# A two-helix minibinder against a Gordonia DUF4352 protein

The binder covered a surface of the Gordonia DUF4352 domain-containing protein where a short helix lay among loops and strands bearing aromatic side chains and aspartates.

Target: MNAPVSDGAAGSFVVTSVETGIPAVGDYFTDTAQGAYTIITVTVTNTSNHSIDFNASEQHVRDASNRVFRVDGSATSLASDGDAGWFNDINPGNSVTVRLVFDMPKGSMPATIALRASGGRPALVALQ

Starting binder: SEEFLRRLAEQLISFLSRLLEKIARKVERSGGSMSEEKIARMLENAVDVVVGFAKKKIARHLRQ

Modelled complex:
Amino acid sequence: MNAPVSDGAAGSFVVTSVETGIPAVGDYFTDTAQGAYTIITVTVTNTSNHSIDFNASEQHVRDASNRVFRVDGSATSLASDGDAGWFNDINPGNSVTVRLVFDMPKGSMPATIALRASGGRPALVALQ
Amino acid sequence: SEEFLRRLAEQLISFLSRLLEKIARKVERSGGSMSEEKIARMLENAVDVVVGFAKKKIARHLRQ
């Protein structure tokens, strides 16, 4: 965490925050977890020479029991005030910071996140 | 149940409108350079997000 991990081609990713045990997200619109939300903050930097996108729906987390969770789309939109990086045109050298929300069983421990920008391979980042 | 559906409808309309407004601002900021394909994908994602929200609200209501 808090250090760049490169996919070797398109993107460099820094996980800066992991929040667990969150029961709901949103203000006016409220989305409630089936288990508990894990909110992971990632800074995505385009290290390629062309524009890339970062699609929150392509990102996934594994817990300590190796169960796989994909992002919760509505919760992610609400946690970012509808400004999550669903389709960010990230120009070369630029960065965006996004909040990704995952609905995970209560008490589960997020272990790794697989992060992917368009045109890149997944980068694995340890969350512990 | 009728009150639940009315409140849900109001929330869905508001949520979708907010997402569509953000898409419109991205298109405006692009100065016309954004492709029709990309706009369609953004719209599809917005609809999917709202549908997912609605499904969760409905499922939660039915469990009460």

All structures and shifts in binding described here were computed, and none was checked by experiment.

## R to L at position 41, N to S at position 45

On the binder's second helix, R41 rested on target F87, and N45 grazed target N55 and W86. The predicted effect on binding was a probable impairment. The variant could not be placed reliably, leaving the cause unclear, and the starting design remained the baseline.

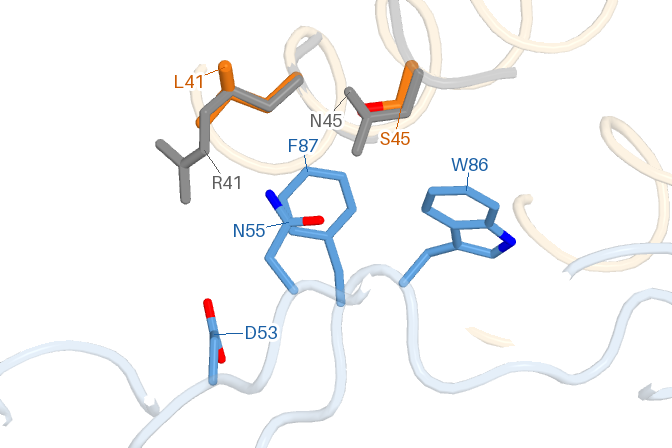
L41 and S45 overlaid on the earlier pose near target D53, N55, W86 and F87, with old side chains gray, new ones orange and target residues blue. Throughout, dashed lines are the polar contacts of just the one model drawn; the discussion ignores those that don't recur across predictions.

## Q to D at position 11, V to I at position 49

Q11, on the first helix, lay against target F29, and V49, on the second, against target G73 and S74. According to the prediction, this variant bound better, and it became the baseline. D11 kept its contact, while I49 also reached target S77 and A84. Its extra methyl group may have filled spare room, though neither edit was tested alone.

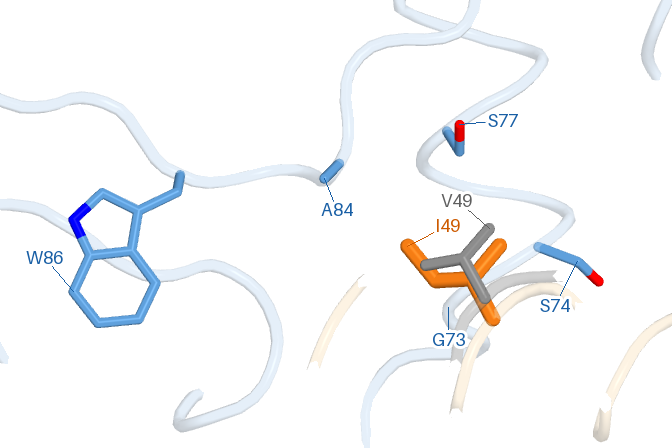
V to I at position 49, with target G73, S74, S77, A84 and W86.

## R to H at position 41, K to N at position 56

R41 now paired with target E58 and touched W86, while K56 formed salt bridges with target D31 and D72 and a hydrogen bond with S74. With these edits, binding was expected to weaken. The binder shifted, H41 found no steady partner, and N56 hydrogen-bonded to the target backbone at L78 and S80. Losing positive charges beside acidic residues probably hurt.

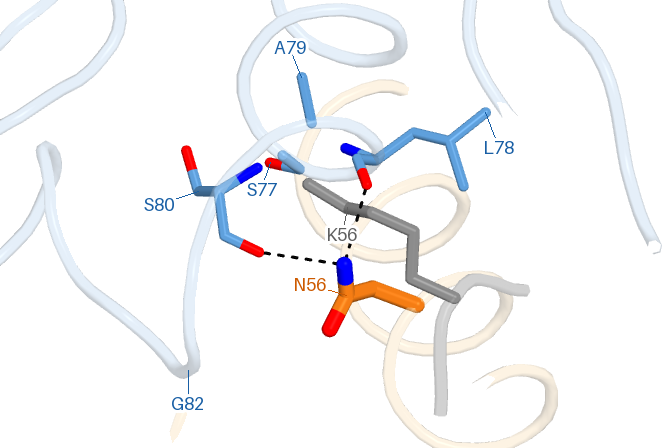
K to N at position 56, with the old binder overlaid on the new pose near target L78 and S80.

## K to D at position 22, K to M at 26, M to L at 42, N to M at 45

K22 and K26 paired with target D81 and D83, respectively. M42 and N45 leaned on target W86, with N45 also hydrogen-bonding to target N55. Predicted recognition improved, and all four edits were carried forward.

D22 hydrogen-bonded to target W86 and touched A84. M26 met target F87, while L42 and M45 covered both aromatic rings. Enclosing those rings in nonpolar side chains plausibly outweighed the lost salt bridges, although the credit belonged to the set.

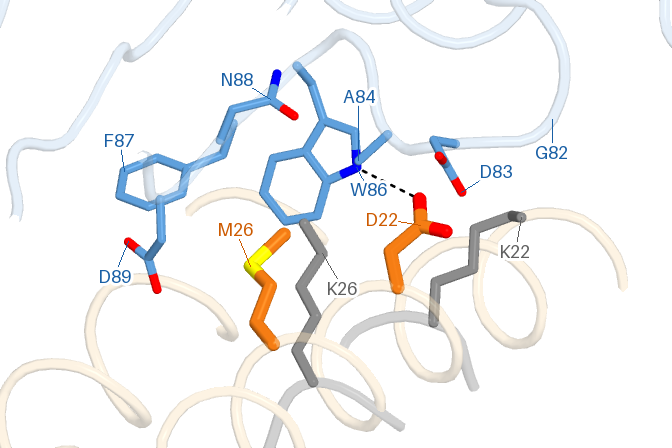
The new D22 and M26 beside target D83, A84, W86 and F87.

## K to R at position 38, M to L at position 45

K38, on the second helix, bridged target D53 and D89, and M45 covered target W86 and F87. Computed affinity declined sharply. R38 kept the bridges and L45 still met both rings, but binder D22, M26 and F53 lost their respective contacts with target A84, F87 and L78. Even with charge and hydrophobicity conserved, the new shapes apparently disturbed packing elsewhere.

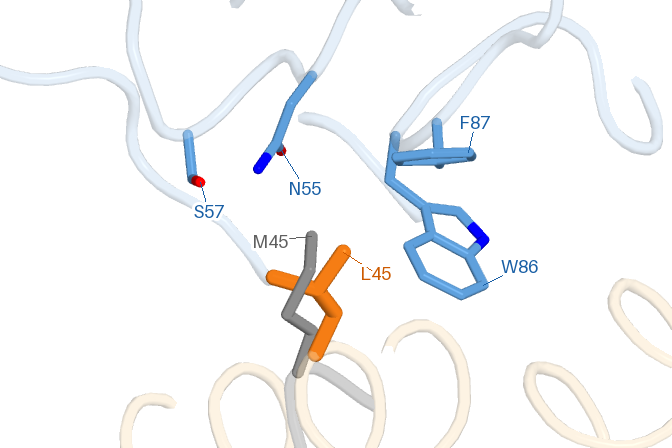
M to L at position 45, with target N55, S57, W86 and F87.

## S to K at position 14, I to T at 23, K to F at 38, L to A at 42

S14 touched target F29, I23 and L42 flanked target W86, and K38 held target D53 and D89. The prediction was a severe impairment, with no dependable pose. Removing the lysine's charge while shrinking the cover around the tryptophan may have undone this end of the interface.

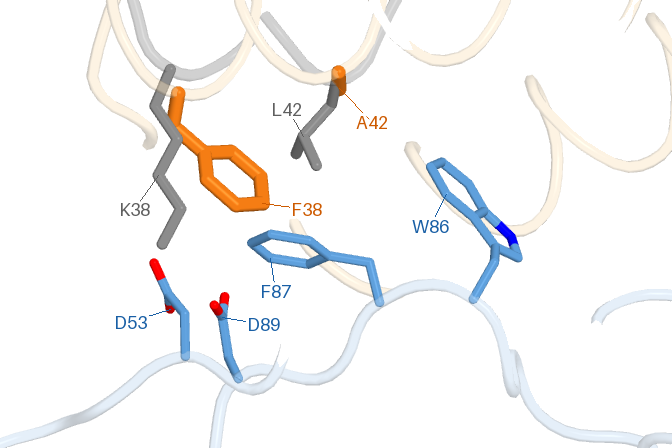
F38 and A42 overlaid on the earlier pose near target D53, W86, F87 and D89.

## L to N at position 42, M to Y at position 45

Both old residues sat against target W86 and F87. According to the prediction, the variant bound worse than the baseline. N42 and Y45 kept those contacts and hydrogen-bonded to the target backbone at F87 and A84, respectively, but binder D22 lost its bond to target W86. The new bonds perhaps failed to repay the cost of burying polar groups.

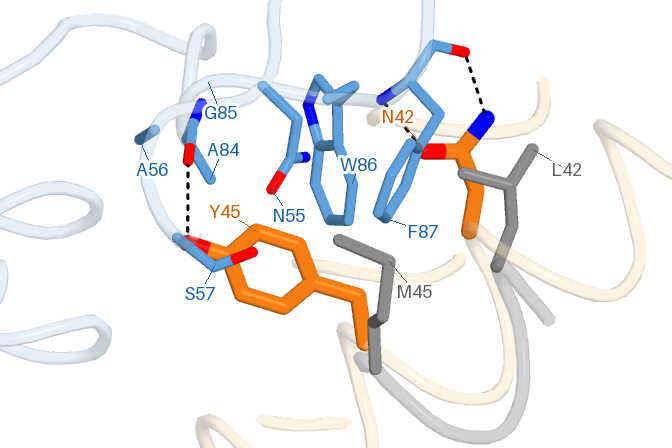
The new N42 and Y45 among target S57, A84, W86 and F87.

## F to L at position 15, R to Q at position 60

F15 lay across S74, S77 and L78 of the target's helix, and R60, near the binder's C terminus, touched target T32. With these edits, binding was expected to strengthen, and the variant became the baseline.

L15 and binder F53 both now met target F29, while Q60 hydrogen-bonded to the backbone of target T32. The smaller leucine may have let the helices settle around that ring, though the glutamine could equally have contributed.

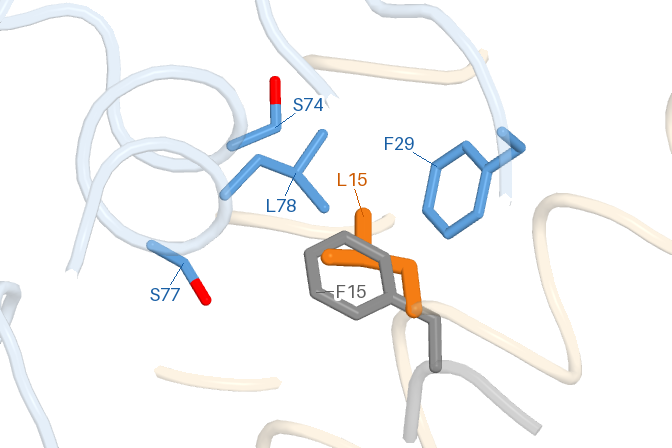
F to L at position 15, with target F29, S74, S77 and L78.

## S to G at position 17, R to M at position 18

On the first helix, S17 had no lasting target contact, whereas R18 hydrogen-bonded to target S77 and leaned on L78. Predicted recognition was about equal to that of the baseline, which was retained. G17 stayed out of contact, and M18 lay against both target residues, suggesting that packing could stand in for the hydrogen bonds.

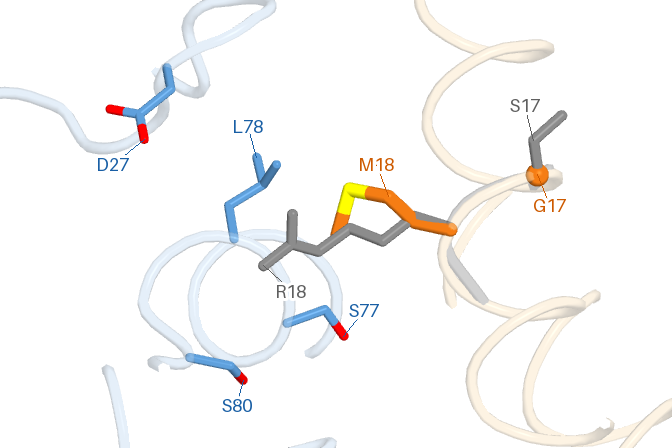
The new G17 and M18 near target D27, S77, L78 and S80.

## L to I at position 15, R to Y at 25, R to E at 29, R to K at 63

L15 touched target F29, and binder R29 paired with target D83. R25 had no steady partner, and R63 only brushed target Q34. Modelled affinity fell steeply, and no reliable pose emerged. E29 may have repelled the aspartate, or the β-branched isoleucine may have fitted poorly.

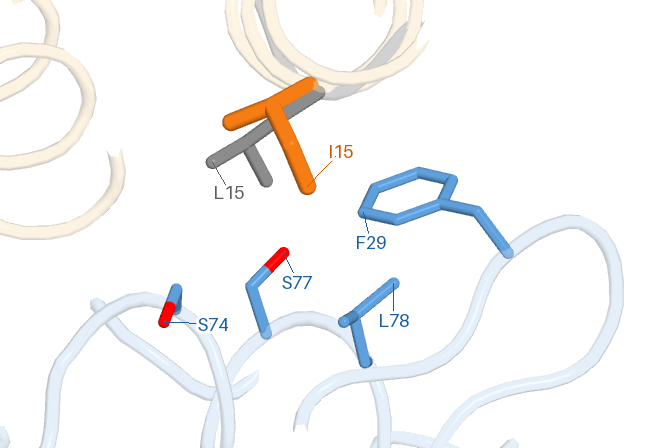
L to I at position 15, overlaid on the earlier pose near target F29, S74, S77 and L78.

## K to R at position 38, I to Y at 49, K to S at 56, R to H at 63

K38 and K56 each held a pair of target aspartates, I49 sat on target G73, S74 and W86, and R63 skimmed target Q34. A large impairment was predicted, and the placement was uncertain. Tyrosine was possibly too bulky against the target's helix, and serine could not replace a lysine's salt bridges.

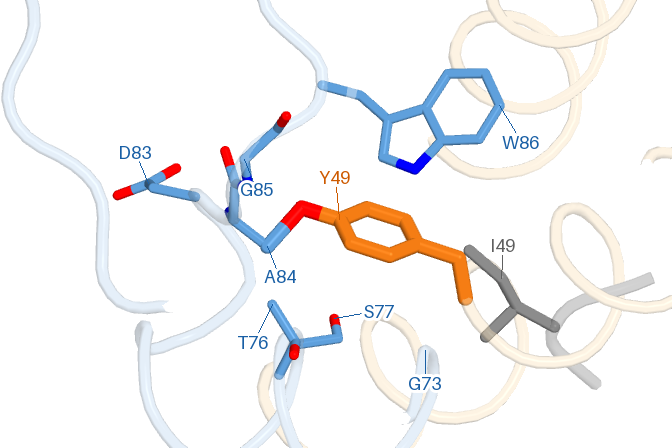
I to Y at position 49, with target G73, S77, A84 and W86.

## K to D at position 38, K to R at position 56

K38 bridged target D53 and D89, while K56 bridged target D31 and D72 and hydrogen-bonded to Y37. According to the prediction, the variant bound far worse, without a trustworthy pose. Placing a carboxylate between the target's acids was the likeliest cause, so the arginine's own effect remained unknown.

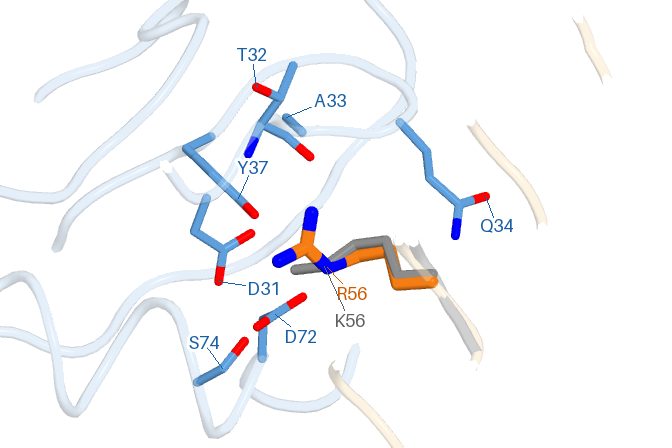
K to R at position 56, overlaid on the earlier pose near target D31, Q34, Y37 and D72.

## I to V at position 49, F to L at position 53

I49 contacted target G73, S74 and W86, and a turn further along, F53 met target F29, D31 and S74. With both trimmed, binding was expected to weaken greatly. No convincing pose remained, perhaps because the smaller side chains left the middle of the interface underfilled.

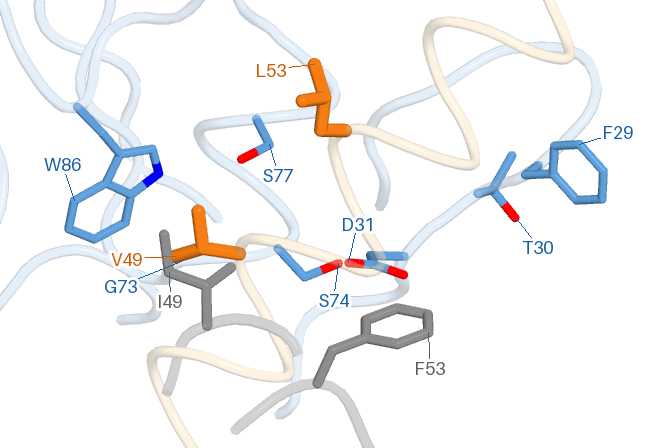
The new V49 and L53 with target F29, D31, G73, S74 and W86.

## F to R at position 53, K to L at position 57

F53 nestled among target F29, D31 and S74, while K57 scarcely reached target T30. Predicted recognition was much poorer than in the baseline, and the binding mode was unresolved. Despite the nearby aspartate, arginine presumably could not reproduce the phenyl ring's packing.

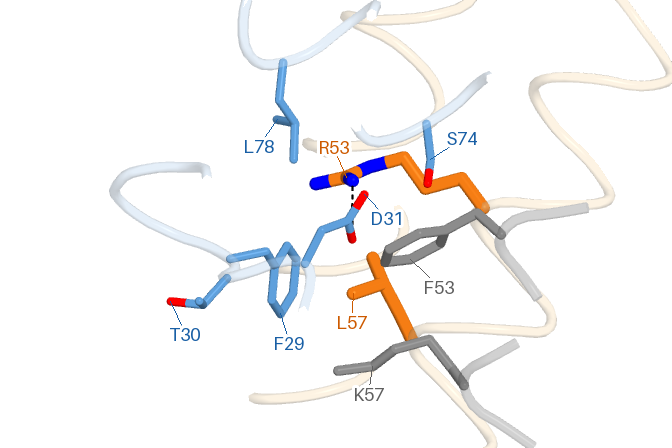
The new R53 and L57 with target F29, T30, D31, S74 and L78.

## L to V at position 15, F to Y at position 53

L15 and F53 converged on target F29 from separate helices. Computed affinity dropped heavily, with no secure placement. Valine may have fallen short of the ring, or the tyrosine hydroxyl may have lacked room.

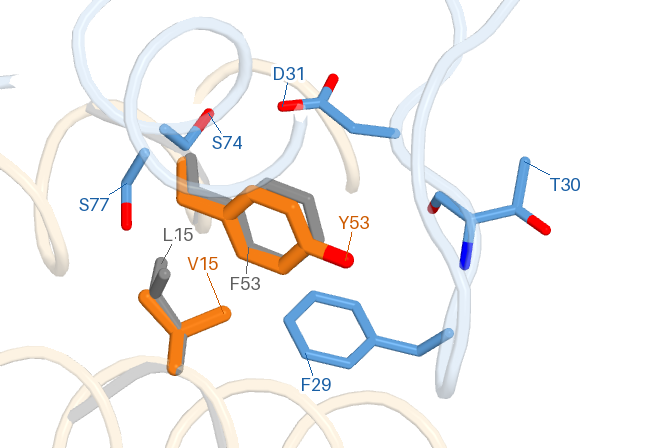
V15 and Y53 overlaid on the earlier pose near target F29, D31 and S74.

## D to L at position 22, Q to L at position 60

D22 hydrogen-bonded to target W86, and Q60 to the backbone of target T32. The prediction was a major impairment. L22 only grazed target S77, D83 and W86, while L60 rested on target T32 and Q34. Neither leucine side chain could hydrogen-bond, which probably contributed.

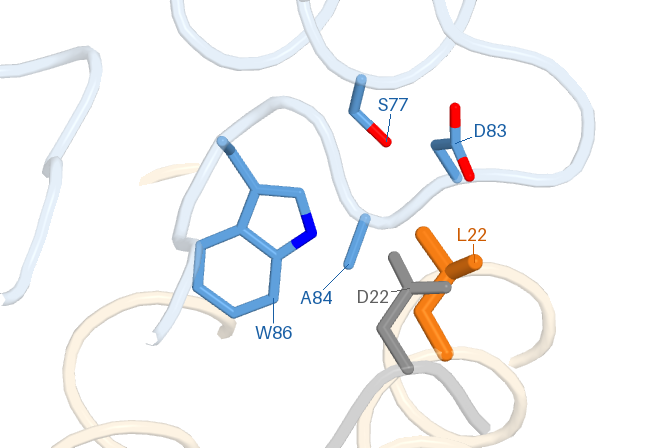
D to L at position 22, with target S77, D83, A84 and W86.

## The best design and what the target favored

The best design was the baseline established by the L15 and Q60 edits, which also carried D11, D22, M26, L42, M45 and I49. It was predicted to bind far better than the start.

Final binder: SEEFLRRLAEDLISLLSRLLEDIARMVERSGGSMSEEKIARLLEMAVDIVVGFAKKKIAQHLRQ

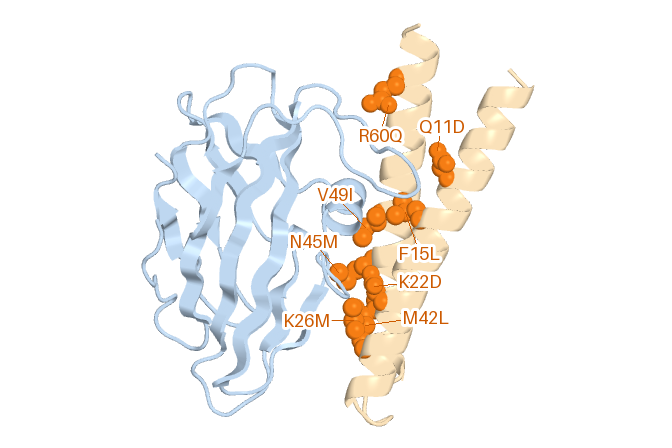
The final complex, with the target pale blue, the binder pale orange and side chains that differ from the start as orange spheres.

The predictions favored close nonpolar packing, with a lysine anchoring each end. Binder L19, I23, M26, L42 and M45 surrounded the target's W86 and F87 patch, I49 fitted against target G73 and S74, and L15 and F53 shared target F29. K38 paired with target D53 and D89, and K56 with target D31 and D72. D22 and Q60 supplied hydrogen bonds, and R29 a salt bridge to target D83.

Because edits always came in groups, the warnings for individual positions remained inferences. The predictions argued against removing or reversing the anchoring charges, putting small or polar residues at positions 42 and 45, and making positions 22 and 60 nonpolar. Shape seemed to matter as much as chemical class, since variants with even conservative replacements for L15, K38, M45, I49 or F53 were predicted to bind much worse.